# Substitutions in a minibinder against a DUF2019 domain-containing protein

The target was a DUF2019 domain-containing protein from Flavobacteriaceae.

Target sequence: MHFENINQAKKELVEAILIQHKALLEDDDKTQENSINRAFKIDEYITQNFDLKEMKDLLMYNDPGVKSWIANMLLPIYEDISLEILNNIYKQNIPFISMSARAMFCKWKNEPISFD

Starting binder sequence: ESSEELIDELRKKIKKKKKAVKKKKEEDEDDDEEKELEIIEALLVVINSLFPINNEKLIRAAIELADAEDEEEFKEKKKEVIDVLNEL

The predicted pose of the binder on its target:
């Protein structure tokens, strides 16, 4: 896997996340599996090869799935805003995404994961 | 590798439950299995969102949850999945 610059990697990460969430809603197991695996690989590549500070603008992306993924990714460097985003998404009760945001929040805070 | 095979097994079991729940809805039957399916799907999404699909212990616990035969076993296996999640 290779990206010439972070903007190419950011675009492809966002696309993979969007495809993954659509596949979840449509019960498309093959697409969901392929797209989530791609998203994790791109996430890892960005973390290892680029400056995560350059991802900050994606915290404002107009999609809760992208917001929650990027907030989780940026917790080590933008903790307060990332936790606020994750908690806000949890409160929205969005299928699949809100429970993932809650789990990310609890794990970061070292609190037992609870969905009650 | 082996984690990918285990995830395939888990997805098959969830798909089988979805099919059974859909048939029961058409017969105006029972929402307990629908609630269990919703919990299993939510945990699968949590697993996929927090970790690369390579944690064998977690995937095996999720498979056992999907195989639960009654409400008591389901509650036990759900707790085990959450306990494993909390160890990671």
């Amino acid at each position: 896997m290779h990206f010439e610059n972070i903007n190419q990697a950011k675009k492809e990460l966002v696309e993979a996340i969007l495809i993954q969430h659509k596949a979840l809603l449509e019960d498309d197991d093959k697409t969901q599996e392929n797209s989530i695996n791609r998203a994790f690989k791109i996430d890892e590549y960005i973390t290892q090869n680029f400056d995560l500070k350059e991802m900050k603008d994606l915290l404002m992306y107009n999609d809760p799935g992208v917001k929650s993924w990027i907030a989780n990714m940026l917790l080590p460097i933008y903790e307060d805003i990332s936790l606020e985003i994750l908690n806000n998404i949890y409160k929205q009760n969005i299928p699949f995404i809100s429970m993932s945001a809650r789990a990310m929040f609890c794990k970061w805070k070292n609190e037992p994961i609870s969905f009650d | 590798e082996s984690s990918e095979e285990l995830i395939d097994e888990l997805r098959k079991k969830i798909k089988k439950k979805k099919k059974a729940v859909k048939k029961k809805k058409e017969e105006d039957e029972d929402d307990d299995e629908e609630k269990e399916l919703e919990i299993i799907e939510a945990l699968l999404v949590v697993i996929n969102s927090l970790f690369p699909i390579n944690n064998e212990k977690l995937i095996r616990a999720a498979i056992e949850l999907a195989d639960a035969e009654d409400e008591e076993e389901f509650k036990e296996k759900k707790k085990e999945v959450i306990d494993v999640l909390n160890e990671l």

All structures and all effects of sequence changes were computed predictions, not measurements.

## Trial 1

The binder received L43->A and N86->L. L43 had grazed target F115, while N86 had rested against target P112 and I113 and hydrogen-bonded to the I113 backbone.

On this prediction, the pair would make binding weaker, so the starting design remained the running best. The variant could not be placed reliably on the target. Leucine's side chain cannot form asparagine's hydrogen bond, a plausible cost, although L43->A may also have mattered.

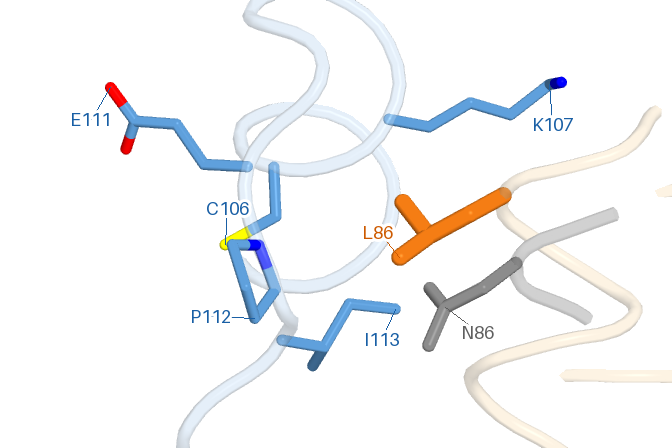
Binder N86->L, with the old side chain gray, the new one orange, and target C106, K107, E111, P112 and I113 blue. Dashes in these pictures mark polar contacts in a single prediction; the text counts only contacts that most of the models share.

## Trial 2

V46->A shortened a binder side chain that lay against target M99 and A103, and N86->D altered the partner of the target's I113 backbone.

The predicted outcome was a loss of affinity. No dependable binding arrangement emerged. Alanine fills less space than valine, and aspartate lacks asparagine's hydrogen-bond donor, so either substitution could have been responsible.

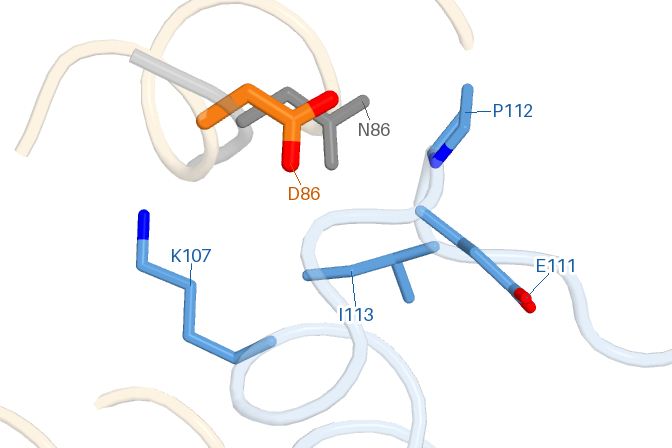
Binder N86->D beside target K107, E111, P112 and I113.

## Trial 3

This trial combined V46->Y, F51->R and L88->F. Binder V46, in helix 2, had contacted target M99 and A103. Loop residue F51 had leaned on target K107, which the terminal L88 only brushed.

Following these substitutions, the binder was expected to bind more weakly. Its placement was uncertain. Tyrosine may have crowded the valine's site, or arginine may have repelled target K107.

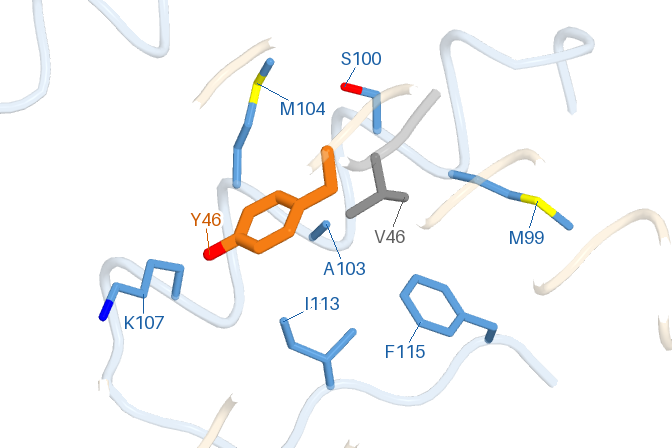
Binder V46->Y among target residues including M99, S100, A103 and F115.

## Trial 4

The substitutions were K18->R in helix 1 and A42->G in helix 2. Binder K18 had formed a salt bridge with target D27, and A42 had touched target M99.

Here the pair kept predicted binding steady and was not carried forward. Arginine preserved the positive charge and the salt bridge. Glycine hardly reached target M99, but binder L43 now packed there, perhaps compensating.

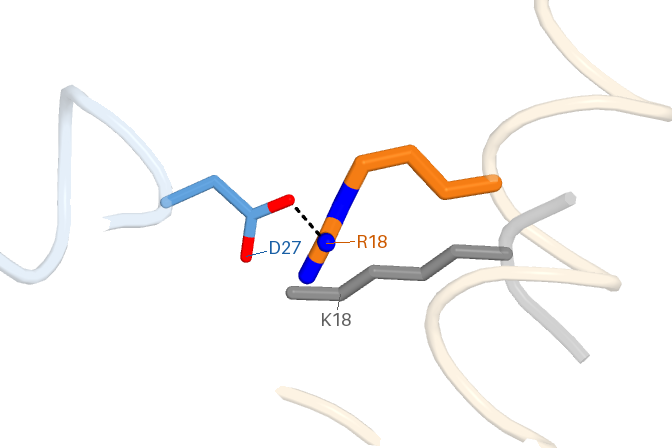
Binder K18->R beside target D27.

## Trial 5

L50->P, I82->F and L88->Y came together. Binder L50, in helix 2, had sat against target M104, while I82 and L88 had lightly touched target I113 and K107, respectively.

It seemed that these substitutions left predicted affinity lower. The modelled complex was too uncertain to read contacts from. Proline lacks a backbone NH and may have distorted the end of helix 2, but its effect was not isolated.

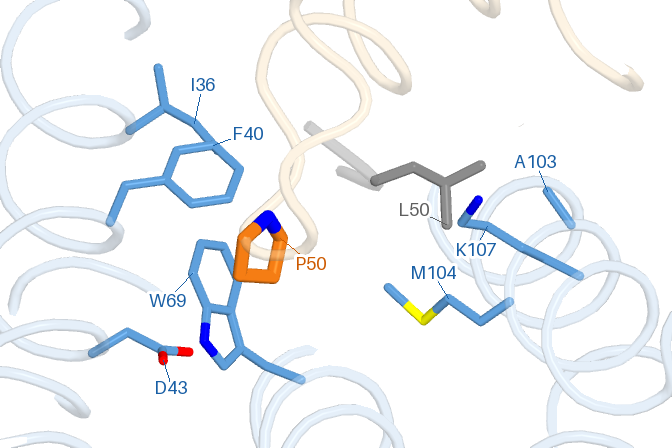
Binder L50->P, overlaid on the earlier design's pose, near target F40, A103, M104 and K107.

## Trial 6

The binder took R11->Y and V45->M. R11, in helix 1, had contacted target D29 and hydrogen-bonded to Q32. V45, in helix 2, had met the target's hydrophobic L24 and F96.

On this prediction, the pair would make binding about the same, and it was not kept. Because the variant had no trustworthy placement, this was weak evidence that either position tolerated change.

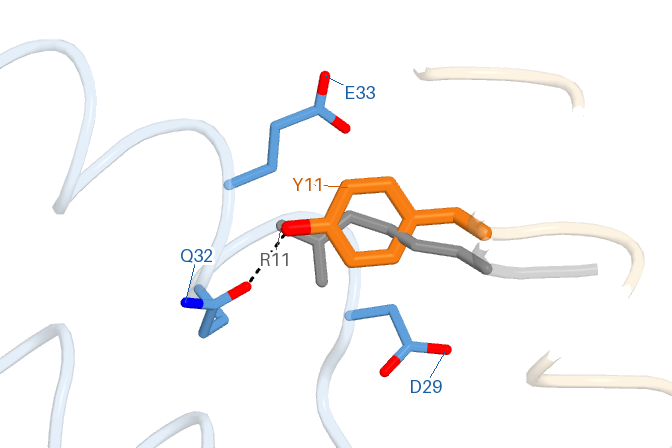
Binder R11->Y near target D29, Q32 and E33.

## Trial 7

Next came P52->T, N86->H and L88->K. Binder loop residue P52 had lain against target F40, N86 had bonded to the target's I113 backbone, and L88 had skimmed target K107.

For this set, the predicted outcome was a loss of affinity. New contacts could not be assigned. Possible costs included a looser loop, a disturbed hydrogen bond and a positive charge beside target K107.

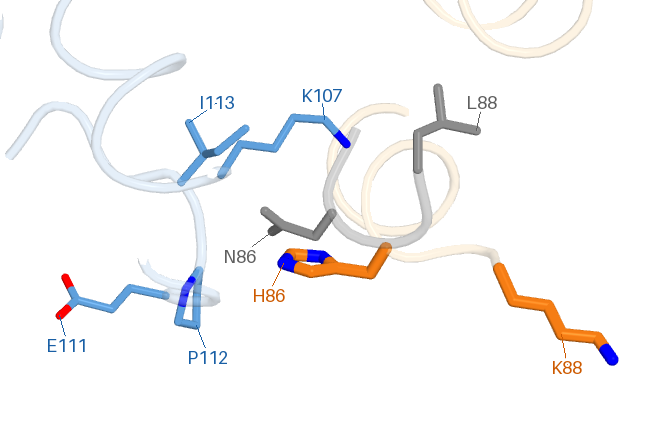
Binder N86->H and L88->K, overlaid on the earlier design's pose, with target K107, E111, P112 and I113.

## Trial 8

This trial made K18->A, V46->F and S49->K. Binder K18 had paired with target D27, V46 had contacted target M99 and A103, and S49 had hydrogen-bonded to target S100.

After these changes, the binder was predicted to bind more weakly. It found no convincing position on the target. Alanine could not maintain the salt bridge, and the larger side chains on helix 2 may have fitted poorly.

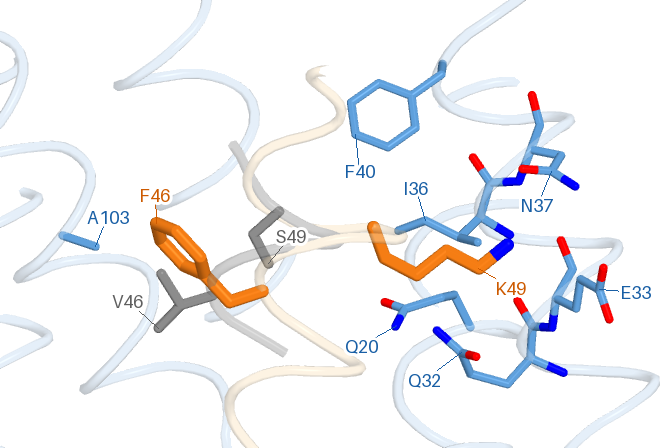
Binder S49->K and V46->F, overlaid on the earlier design's pose, near target Q20, I36, F40 and A103.

## Trial 9

E38->L was paired with I53->L. Binder E38, in helix 2, had no persistent target contact, and loop residue I53 just reached target I36 and N37.

Here the substitutions held computed binding steady, and the running best stood. Neither leucine engaged the target consistently, which may explain the indifference. Elsewhere, binder R11 gained a salt bridge to target E33 and V46 met target S100, without evident benefit.

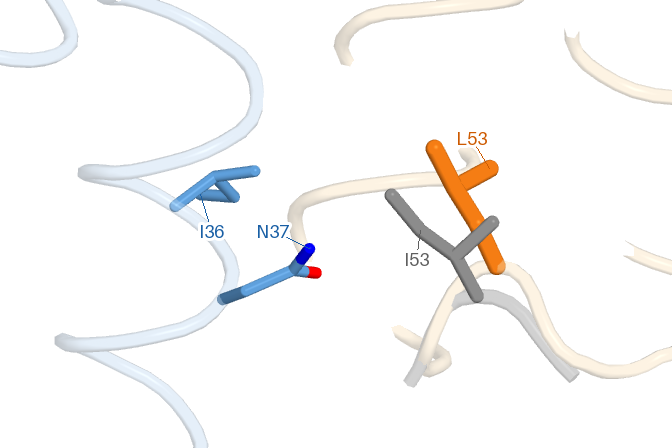
Binder I53->L beside target I36 and N37.

## Trial 10

Helix 2 received A42->D, N48->L and S49->Y. Binder A42 had touched target M99, N48 had brushed target Q32, I36 and F40, and S49 had hydrogen-bonded to target S100.

These substitutions appeared to leave predicted affinity far higher, and the variant became the running best. Binder Y49 hydrogen-bonded to target Q20 and nestled against Q20, I36, W69, S100 and M104. Binder D42 kept the M99 contact and added a hydrogen bond to the target's F96 backbone, while L48 remained marginal.

Tyrosine plausibly suited this site because its ring could cover nonpolar surface while its hydroxyl reached a polar partner. Still, the three substitutions shared the credit.

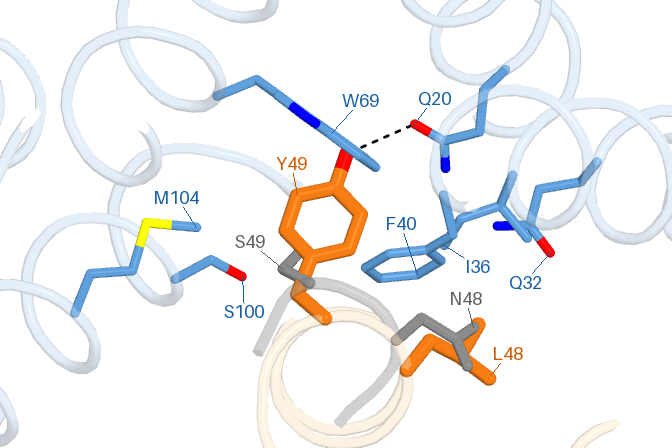
Binder S49->Y and N48->L among target Q20, Q32, I36, F40, W69, S100 and M104.

## Trial 11

R11->K, V45->F and L50->A were made on the new running best. Binder R11 had a salt bridge to target D29 and a hydrogen bond to Q32. V45 had contacted target L24 and F96, and L50 target A103 and M104.

On this prediction, the set would weaken binding. Binder K11 lost both polar links, and A50 made only faint contacts. F45 spread onto target I36 and S100, while binder Y49 lost target Q20 and W69, suggesting that the new ring intruded on the tyrosine's site.

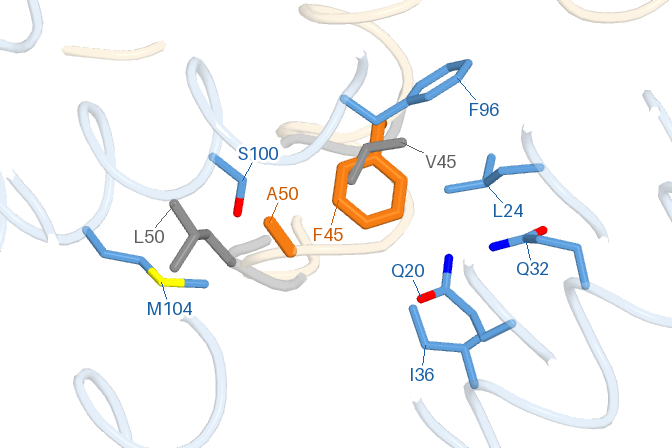
Binder V45->F and L50->A near target Q20, L24, I36, F96 and M104.

## Trial 12

L43->Y and L48->V altered helix 2, where L43 had rested on target M99 and L48 had grazed target Q32, I36 and F40.

The predicted outcome was a large loss of affinity. Binder Y43 added target F115 and V48 settled against target I36, but V46 lost target S100 and Y49 lost target M104. The local gains may have come at the price of shifting the helix.

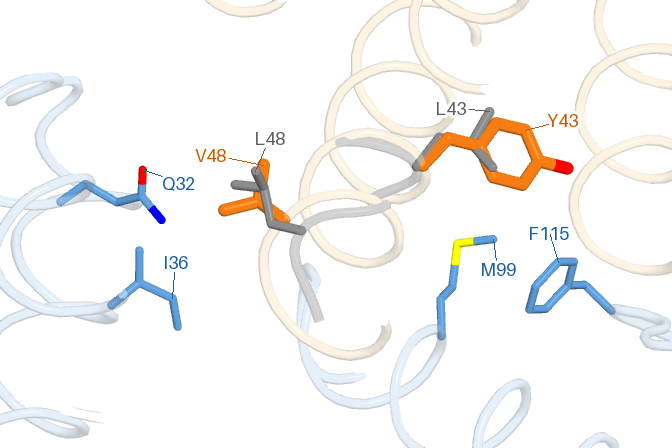
Binder L48->V and L43->Y with target Q32, I36, M99 and F115.

## Trial 13

The substitutions were D42->M, Y49->Q and F51->E. Binder D42 had bonded to the target's F96 backbone, Y49 had occupied the site around target Q20, I36 and W69, and F51 had lightly touched target K107.

Following these changes, the binder was expected to bind much more weakly. Binder M42 lacked the backbone bond, Q49 engaged only target S100 and M104, and E51 had no lasting contact. Losing the interactions gained in trial 10 was the likely cause.

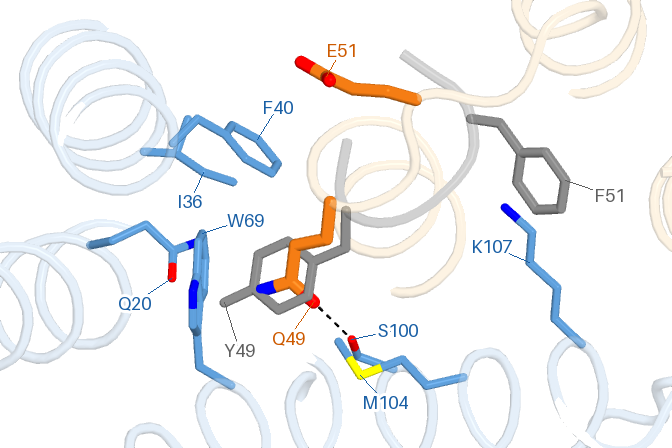
Binder Y49->Q and F51->E near target Q20, I36, W69, S100, M104 and K107.

## Trial 14

K35->E and E38->S changed two binder residues in helix 2, neither in steady contact with the target.

Here the pair raised predicted binding and was carried into the running best. The new residues also made no steady contact, and binder Y49 lost its packing against target S100. The contacts did not explain the gain.

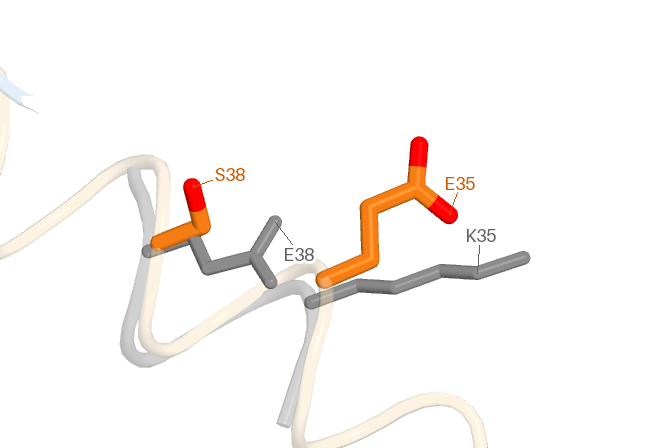
Binder K35->E and E38->S, with no target residue close enough to be drawn.

## Trial 15

I7->L and K22->E, at helix 1 positions without stable target contacts, accompanied V45->G. Binder V45 had lain against target L24 and F96.

It seemed that the set left modelled affinity about where it was, and it was not kept. G45 only skimmed target F96 and S100, but binder L48 reached target L24 and P52 met target F40. These neighbors may have made up for the missing valine.

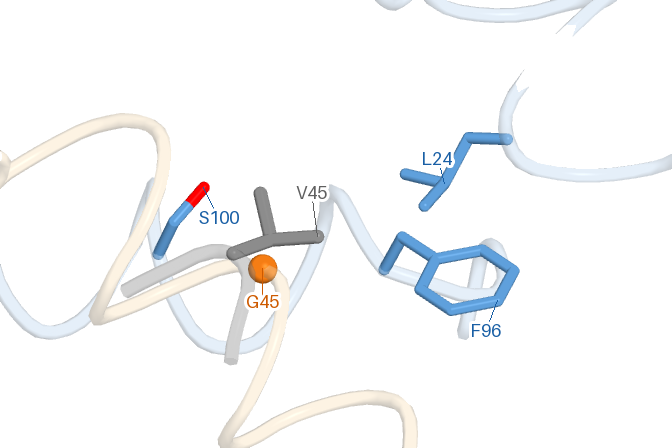
Binder V45->G beside target L24, F96 and S100.

## Trial 16

The binder received L50->R, I82->Y and N86->L. L50 had contacted target A103 and M104, its backbone bonding to target K107. In helix 4, I82 had brushed target I113 and F115, and N86 had bonded to the I113 backbone.

On this prediction, the set would make binding far weaker. Binder R50 abandoned the leucine's contacts, L86 lost the hydrogen bond, and Y49 lost its bond to target Q20, although Y82 packed against target F115. Arginine probably suited a nonpolar patch beside a lysine poorly, and N86->L may have added to the cost.

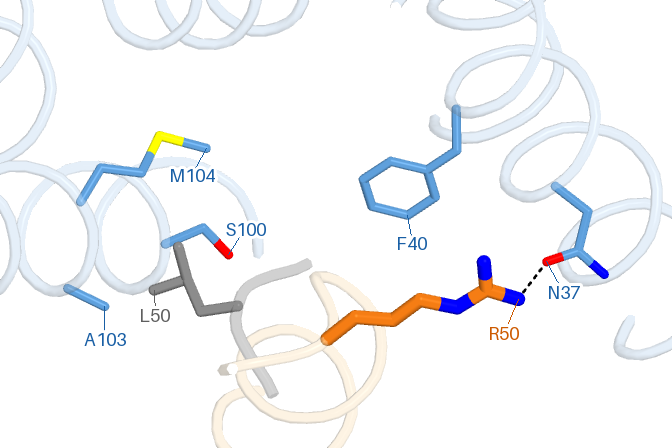
Binder L50->R with target N37, F40, S100, A103 and M104.

## Trial 17

R11->N came with L48->M. Binder R11 had held target D29 and Q32 through polar bonds, and L48 had packed against target I36.

With this pair, the binder was predicted to bind far more weakly. N11 scarcely reached target D29, M48 moved to target Q32, and binder L50 lost its backbone bond to target K107. Short, neutral asparagine could not replace the salt bridge, a likely contributor.

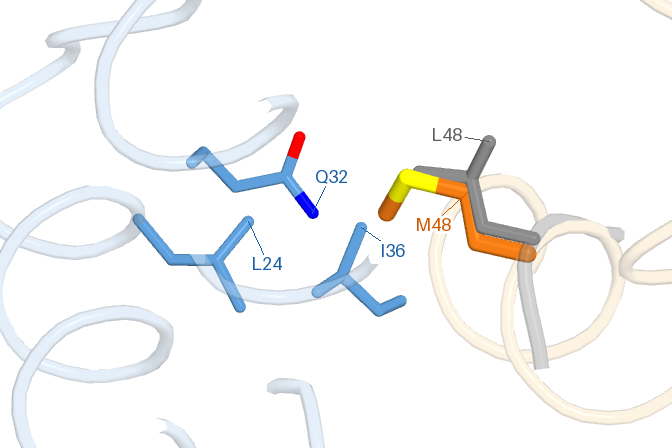
Binder L48->M near target L24, Q32 and I36.

## Trial 18

V45->G and L50->A shrank two side chains on helix 2. Binder V45 had contacted target L24 and F96, and L50 target A103 and M104.

Here the pair raised computed binding, giving a new running best. Binder G45 made only light contacts, while A50 retained target A103 and the backbone bond to K107. Binder L43 gained target F115 and V46 gained target A103, so the smaller residues may have let the helix seat better.

Neither substitution was tested alone. L50->A had been part of a predicted loss in trial 11, and V45->G of a neutral result in trial 15, so the accompanying changes apparently mattered.

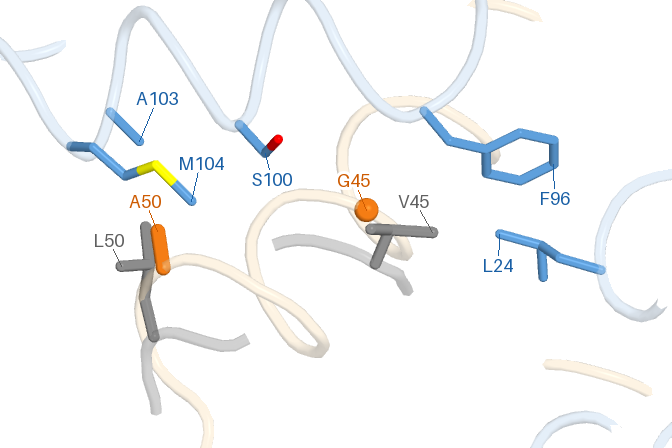
Binder L50->A and V45->G with target L24, F96, S100, A103 and M104.

## Trial 19

R11->N was combined with V46->H. Binder R11 had bonded to target D29 and Q32, and V46 had sat against target M99 and A103.

The pair appeared to leave predicted affinity far lower. No reliable complex was obtained. Removing arginine's charge and putting a larger, polar ring on a nonpolar patch were both plausible causes.

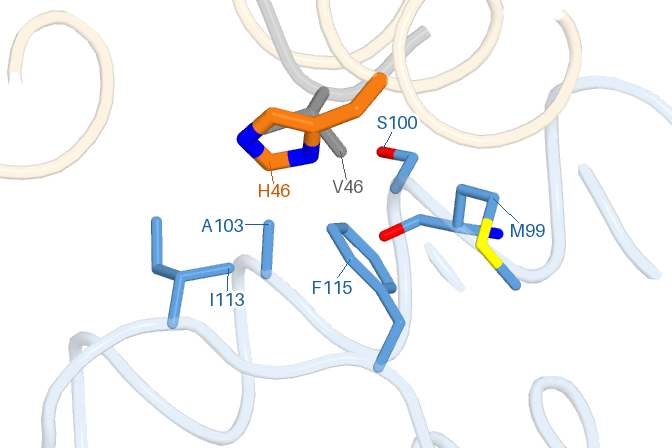
Binder V46->H among target M99, S100, A103, I113 and F115.

## What the predictions favored

The overall best design came from trial 18 and was predicted to bind far better than the start, with a confidently modelled interface. It carried K35->E, E38->S, A42->D, V45->G, N48->L, S49->Y and L50->A.

Final binder sequence: ESSEELIDELRKKIKKKKKAVKKKKEEDEDDDEEEELSIIEDLLGVILYAFPINNEKLIRAAIELADAEDEEEFKEKKKEVIDVLNEL

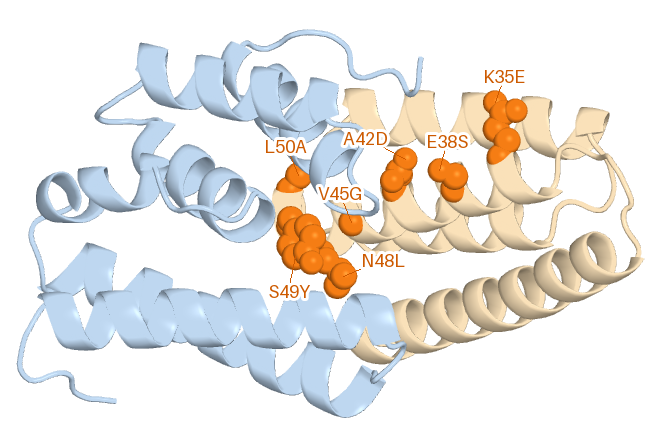
The final complex, with the target pale blue, the binder pale orange, and side chains that differ from the start as orange spheres.

The predictions favored an interface centered on binder helix 2. Tyrosine at 49 combined packing with a hydrogen bond to target Q20, and aspartate at 42 bonded to the target's F96 backbone. Around them, aliphatic side chains covered nonpolar surface: L43 on target F115, V46 on target M99 and A103, and L48 on target L24 and I36. Small residues at 45 and 50 were favored as a pair, as were binder E35 and S38, the latter pair for no evident structural reason.

On the flanks, positively charged binder R11, K15 and K18 met the target's acidic D27 and D29, and K78 paired with target D116. Binder F51 lay against target K107 and I113, P52 against target F40, and N86 supplied a hydrogen bond to the target's I113 backbone.

The predictions disfavored every variant that replaced binder V46, N86 or, once present, D42, L48 or Y49. They also disfavored variants with asparagine or lysine at 11, alanine or tyrosine at 43, phenylalanine at 45, or proline or arginine at 50. Since substitutions always came in groups, these were changes to treat with caution, none individually shown to be harmful.